Nanobody mutations at an acidic site on a HicB family antitoxin

An isoleucine on a loop, just ahead of a short strand, stands out among the many acidic residues of this site. The target is a bacterial type II toxin-antitoxin system HicB family antitoxin, possibly a single domain of it, and the binder is a nanobody. All structures were modelled, and binding effects were predicted from those models rather than measured.

Target sequence: MSEYPFELHSLSEEDGGGYLITFPDFSECISDGETPEEAIRNGMDALRETIAALESTGFSVPKPGIA

Starting nanobody: QVQLQESGGGLVMTGGSLRLSCAVSGRNLLSSVIAWFRQAPGKEREFVSGMRVYEGTTYSADSVKDRFTISRDKTKNTVYLQMNSLKPEDTAVYYCAAVKHGFFLLTMDPNYYDYWGQGTQVTVSS

The predicted pose of the binder on its target:
Amino acid sequence: MSEYPFELHSLSEEDGGGYLITFPDFSECISDGETPEEAIRNGMDALRETIAALESTGFSVPKPGIA
Amino acid sequence: QVQLQESGGGLVMTGGSLRLSCAVSGRNLLSSVIAWFRQAPGKEREFVSGMRVYEGTTYSADSVKDRFTISRDKTKNTVYLQMNSLKPEDTAVYYCAAVKHGFFLLTMDPNYYDYWGQGTQVTVSS
């Protein structure tokens, strides 16, 4: 899998705590986890599934950007 | 563990209104898509309305989009489906569902949802 940059954000207790991971090259590829490691792991799963869905529906897959 | 619990179903006359609730417990679903599906007897489960929780964007099936509104109350960790102008063809068991991750393309396909509630019956009489 190509290297796509990601961003981690801590979540407030009002938002339930933990961490949110986003992928700037994809408009709606996000995930979360209780720890940074879990969020990254869940994010990589989300990224893999998003790419597979784009390919299966005939949409282009964004190329990795500069983070 | 994530658990979803629907409530608010019942019997209503054609033209009436109901509001369904989906209480979310367990871990944070901010990155998720939460959606309502419904299933009438002998039919496949079909998408009704969904929300991308972090962005707050909503989307609905064409058959319901001017009658049903999905919303969320952060303070109660609850998602609602306001159903107005109900018709007999809206009769079904309504399920709330959530994905583990945010996807933008396949959130109308029930096979991509990881968590499901038990369902609540809505019956619309003529």

Numbering runs sequentially along each chain, not by an antibody scheme. Mutated residues are the binder's, and the partners named for them are the target's. The starting design met the target's I30 with CDR1, CDR2 and CDR3, the last also reaching the helix from N42 to L54. Each mutant was built on the running best and compared with it.

The first mutant was L30→K + F103→I + L106→M. In CDR1, L30 had rested against L11 and D15; in CDR3, F103 had touched E49 and L106 had touched A53. The set was predicted to be beneficial and became the running best. K30 kept the L11 contact, hydrogen-bonded to the G16 and G17 backbone and formed a salt bridge with E34. I103 lay across A46, E49 and T50, and M106 reached T57. Lysine plausibly suits this acidic loop, though no single mutation can take the credit.

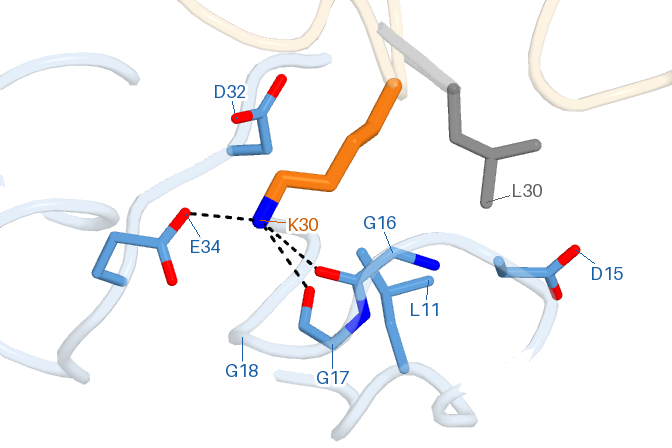
L30→K near target L11, D15, G16, G17 and E34, with the old side chain gray, the new orange and target residues blue. The close-ups each come from a single predicted structure, whose polar contacts are dashed; some don't hold up in repeat predictions, and the text doesn't count them.

V99→R changed a CDR3 valine that had no consistent partner. It was predicted to be strongly beneficial and was carried forward. R99 formed a salt bridge with E49, probably because its long, positive side chain could reach a carboxylate that valine could neither reach nor complement.

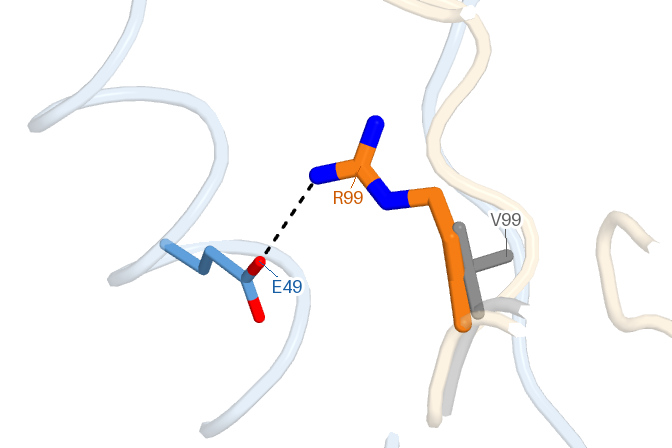
V99→R beside target E49.

In Y54→G + H101→S, the CDR2 tyrosine had covered L11, L20 and I30, while the CDR3 histidine had hydrogen-bonded to S31 and D45 and touched N42 and A46. The pair was predicted to be strongly deleterious. No reliable binding mode emerged, perhaps because two well-connected rings were removed at once.

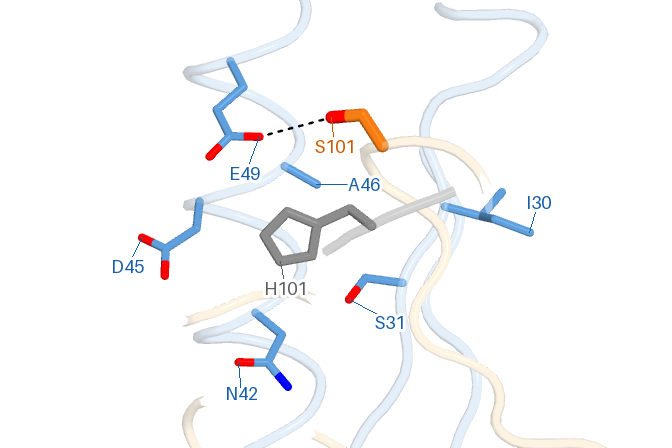
H101→S amid target S31, N42, D45 and A46.

H101→T + I103→L + L105→P altered the same histidine, the isoleucine on A46 and E49, and a leucine touching E28 and L54. This mutant was predicted to be strongly deleterious. T101 retained only A46, L103 merely grazed E28, and P105 moved to F59. The backbone bond from binder G102 to target I30 disappeared, suggesting that CDR3 had slipped.

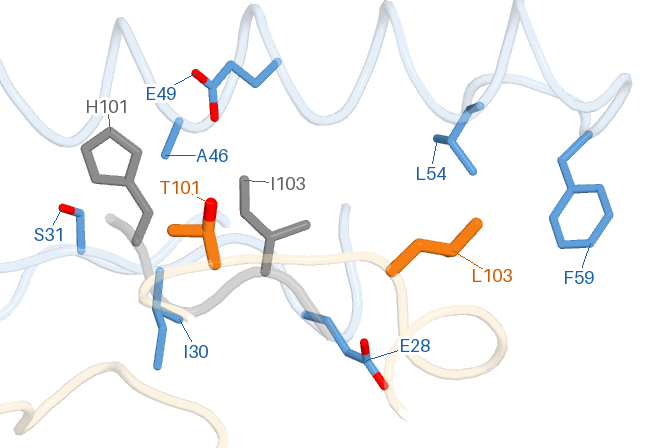
H101→T + I103→L with target E28, S31, A46 and E49.

Next came K30→H + G102→L. The lysine had paired with E34, and the glycine had bonded backbone to backbone with I30. The combination was predicted to be strongly deleterious. H30 still hydrogen-bonded to the loop but lacked the salt bridge, as expected of a shorter, mostly uncharged residue. L102 kept the backbone bond and pressed against I30, while binder Y54 lost L11 and I30, and binder R99 lost E49. Either mutation could have been responsible.

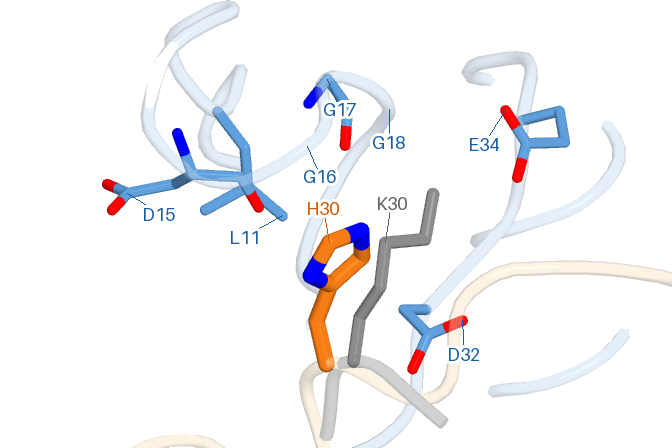
K30→H near target L11, D15, G17 and E34.

H101→M + F104→K replaced the histidine between S31 and D45 and a phenylalanine that lay against E28 and bonded to its backbone. It was predicted to be strongly deleterious, and the model could not place the nanobody with confidence. Methionine cannot reproduce histidine's hydrogen bonds, which may have mattered.

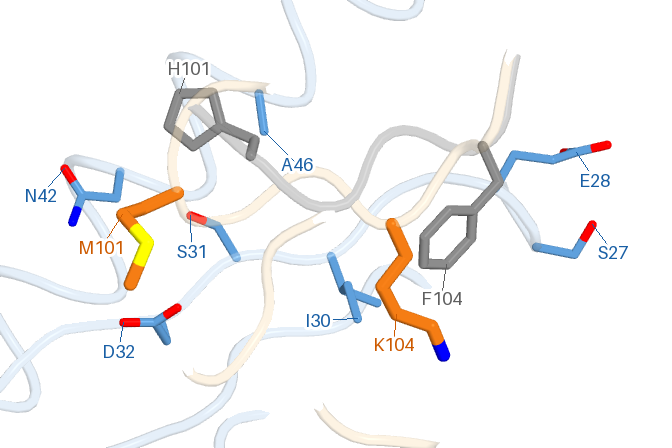
H101→M + F104→K laid onto the earlier design's pose, near target E28, S31 and N42.

In R27→N + G102→P + L105→I, the CDR1 arginine had paired with D32, the glycine with the I30 backbone, and the leucine had touched E28 and L54. The outcome was predicted to be strongly deleterious. N27 found no lasting partner, I105 met L54, T57 and F59, and binder H101 let go of D45. P102 touched I30 without the backbone bond; proline has no amide hydrogen to donate, a likely contributor.

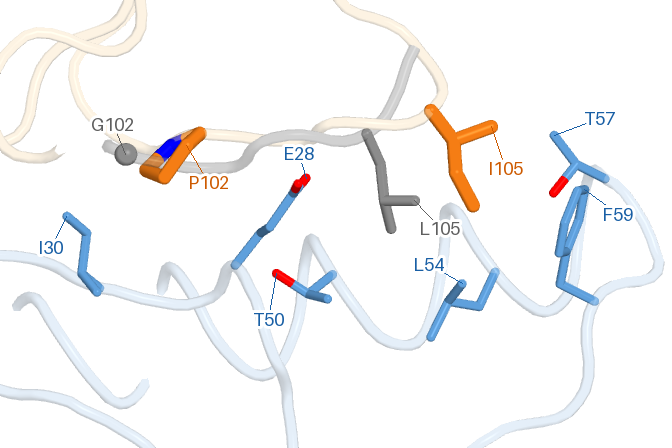
L105→I + G102→P with target E28, I30, L54, T57 and F59.

K30→E + R99→Q + F104→D changed the partners of E34, E49 and E28, respectively. Together they were predicted to be strongly deleterious, leaving no dependable model of the complex. Removing two positive charges and adding two negative ones probably worked against so acidic a surface.

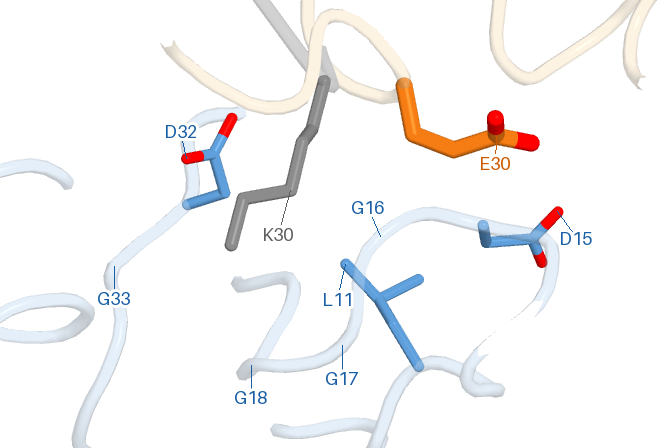
K30→E near target D15, G16, G17 and D32.

F104→L + L105→I involved neighboring CDR3 residues that both touched E28, with L105 also on L54. The pair was predicted to be beneficial and became the running best. L104 preserved the contact and backbone bond with E28, I105 settled on A53 and L54, and binder R52 gained I30. These aliphatic shapes may fit better between loop and helix, although their contributions were not separated.

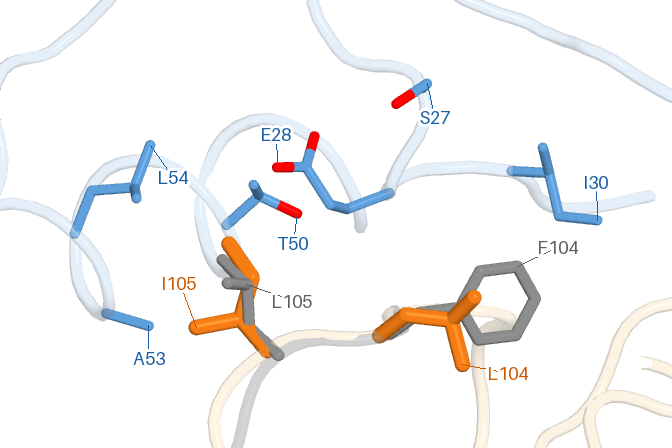
L105→I + F104→L with target E28, A53 and L54.

R52→L + M106→L changed the CDR2 arginine, which hydrogen-bonded to the S27 and E28 backbone and leaned on I30, and the methionine at T57. This was predicted to be strongly deleterious. L52 only touched E28, L106 returned to A53, and binder Y54 lost I30. Leucine's side chain cannot donate hydrogen bonds, which probably explains part of the loss.

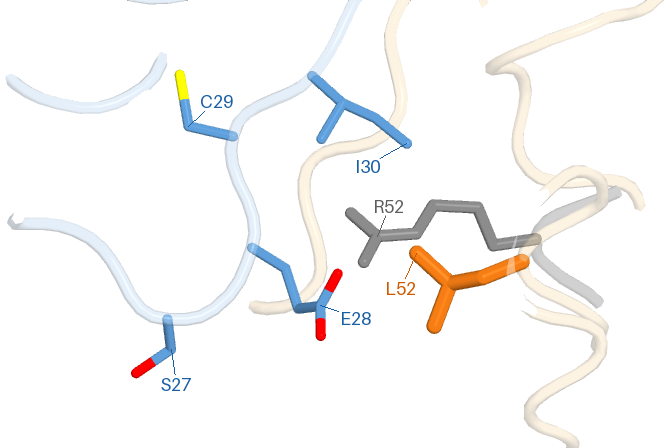
R52→L beside target S27, E28 and I30.

K30→L + I103→A + L104→F exchanged the residues facing E34, the A46 and E49 patch, and E28. The mutant was predicted to be strongly deleterious, with no trustworthy pose. L30 and F104 had both been tolerated in the starting design, so trimming I103 may have contributed, along with giving up the lysine's polar contacts.

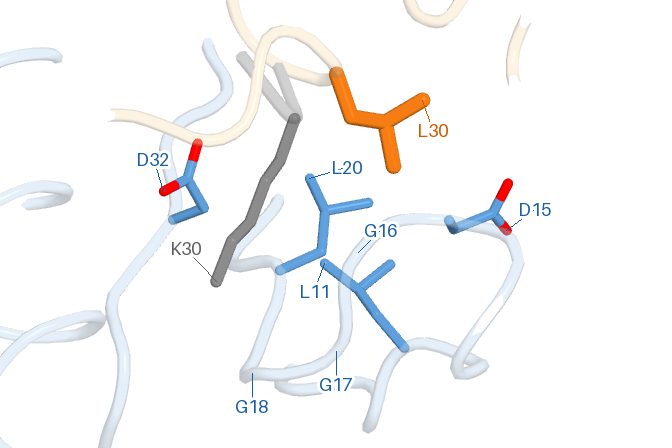
K30→L near target L11, D15, G16 and G17.

R52→Y changed only the arginine that held the S27 and E28 backbone and touched I30. It was predicted to be deleterious. Y52 made no persistent contact, and binder L104 lost its backbone bond to E28. Arginine's flexible reach and multiple donors seem hard to replace with a rigid ring.

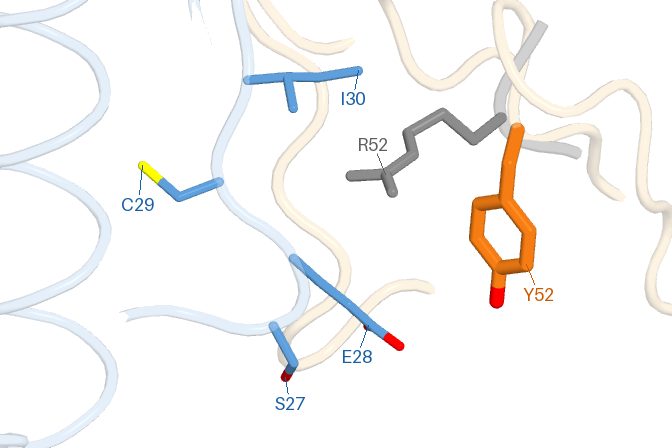
R52→Y beside target S27, E28 and I30.

In S31→W + Y54→R + L104→I, the CDR1 serine had sat against target I30, S31 and D32, hydrogen-bonding to D32. The tyrosine had covered L11, L20 and I30, and the leucine had held E28. The set was predicted to be strongly deleterious, and its placement was uncertain. Tryptophan may have been too bulky beside the strand, and arginine ill-suited to the hydrophobic patch.

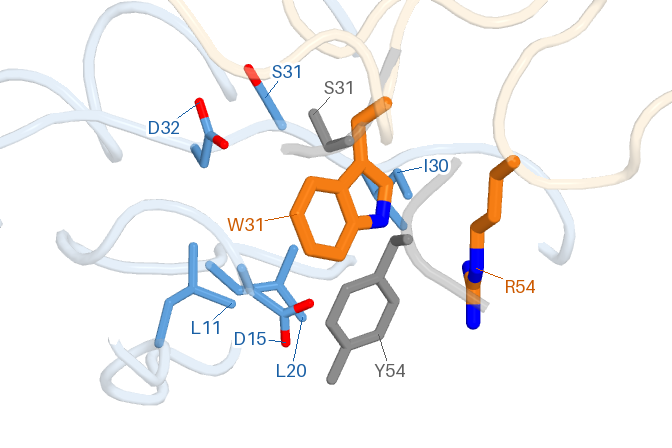
S31→W + Y54→R with target L11, L20, I30 and D32.

G102→L, now alone, replaced the glycine bonded to the I30 backbone. It was predicted to be strongly deleterious. L102 kept that bond and added contacts with E28 and I30, but binder R52 lost I30 and the E28 backbone, pairing with the E28 side chain instead. Binder R99 again lost E49, and binder E55 approached the like-charged E28. A side chain here apparently displaces more useful interactions.

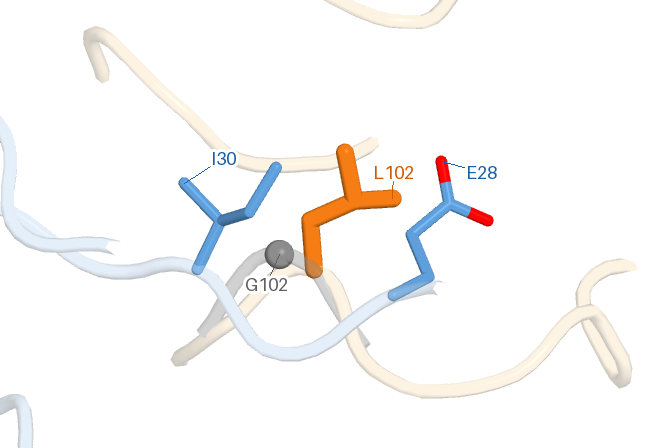
G102→L beside target E28 and I30.

L104→D + Y112→F changed the leucine at E28 and a CDR3 tyrosine that only brushed A53 and S56. The pair was predicted to be deleterious. D104 stayed against E28 without the backbone bond, F112 skimmed E49, and binder R52 lost I30 and the E28 backbone. Repulsion between the carboxylates is a plausible cause.

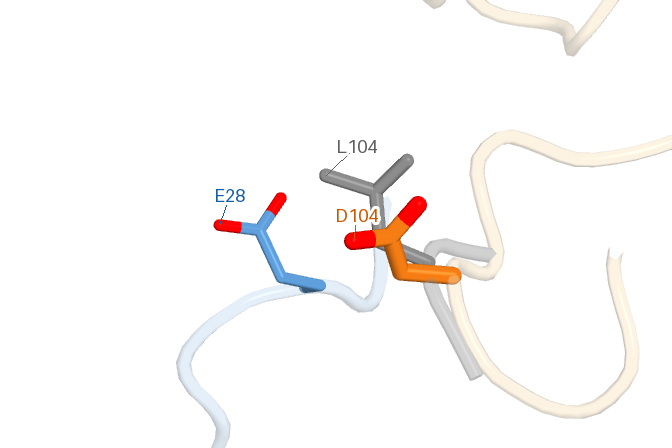
L104→D beside target E28.

S31→T + R52→G altered the serine bonded to D32 and the arginine on the S27 and E28 backbone. This too was predicted to be deleterious. T31 kept most of the serine's contacts, whereas G52 made none consistently and binder E55 drew near E28. The missing arginine seems the likelier cause.

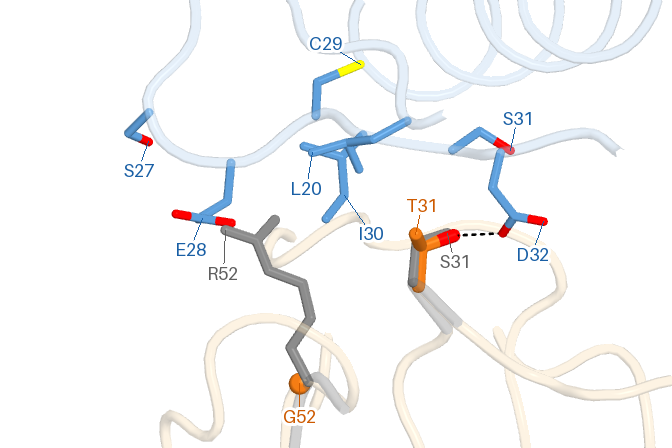
S31→T + R52→G with target S27, E28, I30 and D32.

R27→K + Y112→W changed two peripheral residues, the arginine by now just grazing E38 and the tyrosine A53 and S56. The mutant was predicted to be neutral and was not kept. K27 remained marginal, while W112 lay on E49, A52 and A53. The contacts do not explain why this added packing brought no gain.

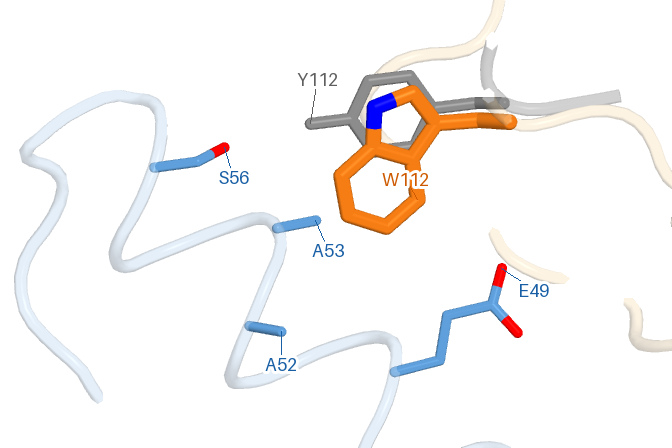
Y112→W with target E49, A52, A53 and S56.

The best design overall carried L30→K + V99→R + F103→I + F104→L + L105→I + L106→M. It had a confidently modelled interface and was predicted to bind far better than the start.

Final nanobody: QVQLQESGGGLVMTGGSLRLSCAVSGRNLKSSVIAWFRQAPGKEREFVSGMRVYEGTTYSADSVKDRFTISRDKTKNTVYLQMNSLKPEDTAVYYCAARKHGILIMTMDPNYYDYWGQGTQVTVSS

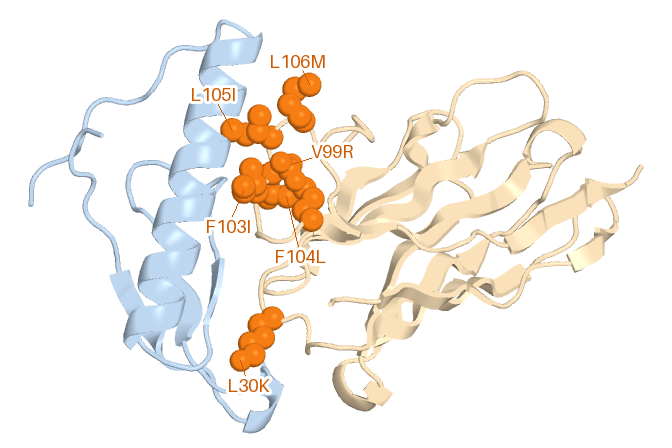
The final complex, with the target pale blue, the binder pale orange and side chains differing from the start as orange spheres.

The predictions favor a binder that offers long, positive side chains around a closely fitted center. Single mutations supported arginine at binder position 99 for target E49, arginine at 52 for the S27 and E28 backbone, and glycine at 102 against I30. Combined mutations, less conclusively, favored binder K30 at the glycine-rich loop and E34, a small hydroxyl residue at 31 beside D32, Y54 over L11, L20 and I30, and H101 between S31 and D45. They also favored aliphatic residues at 103 to 106, facing E28 and the helix from A46 to T57. The models argue against acidic side chains facing this surface, bulk or proline at 102, and extra contacts gained at the expense of established salt bridges and backbone hydrogen bonds.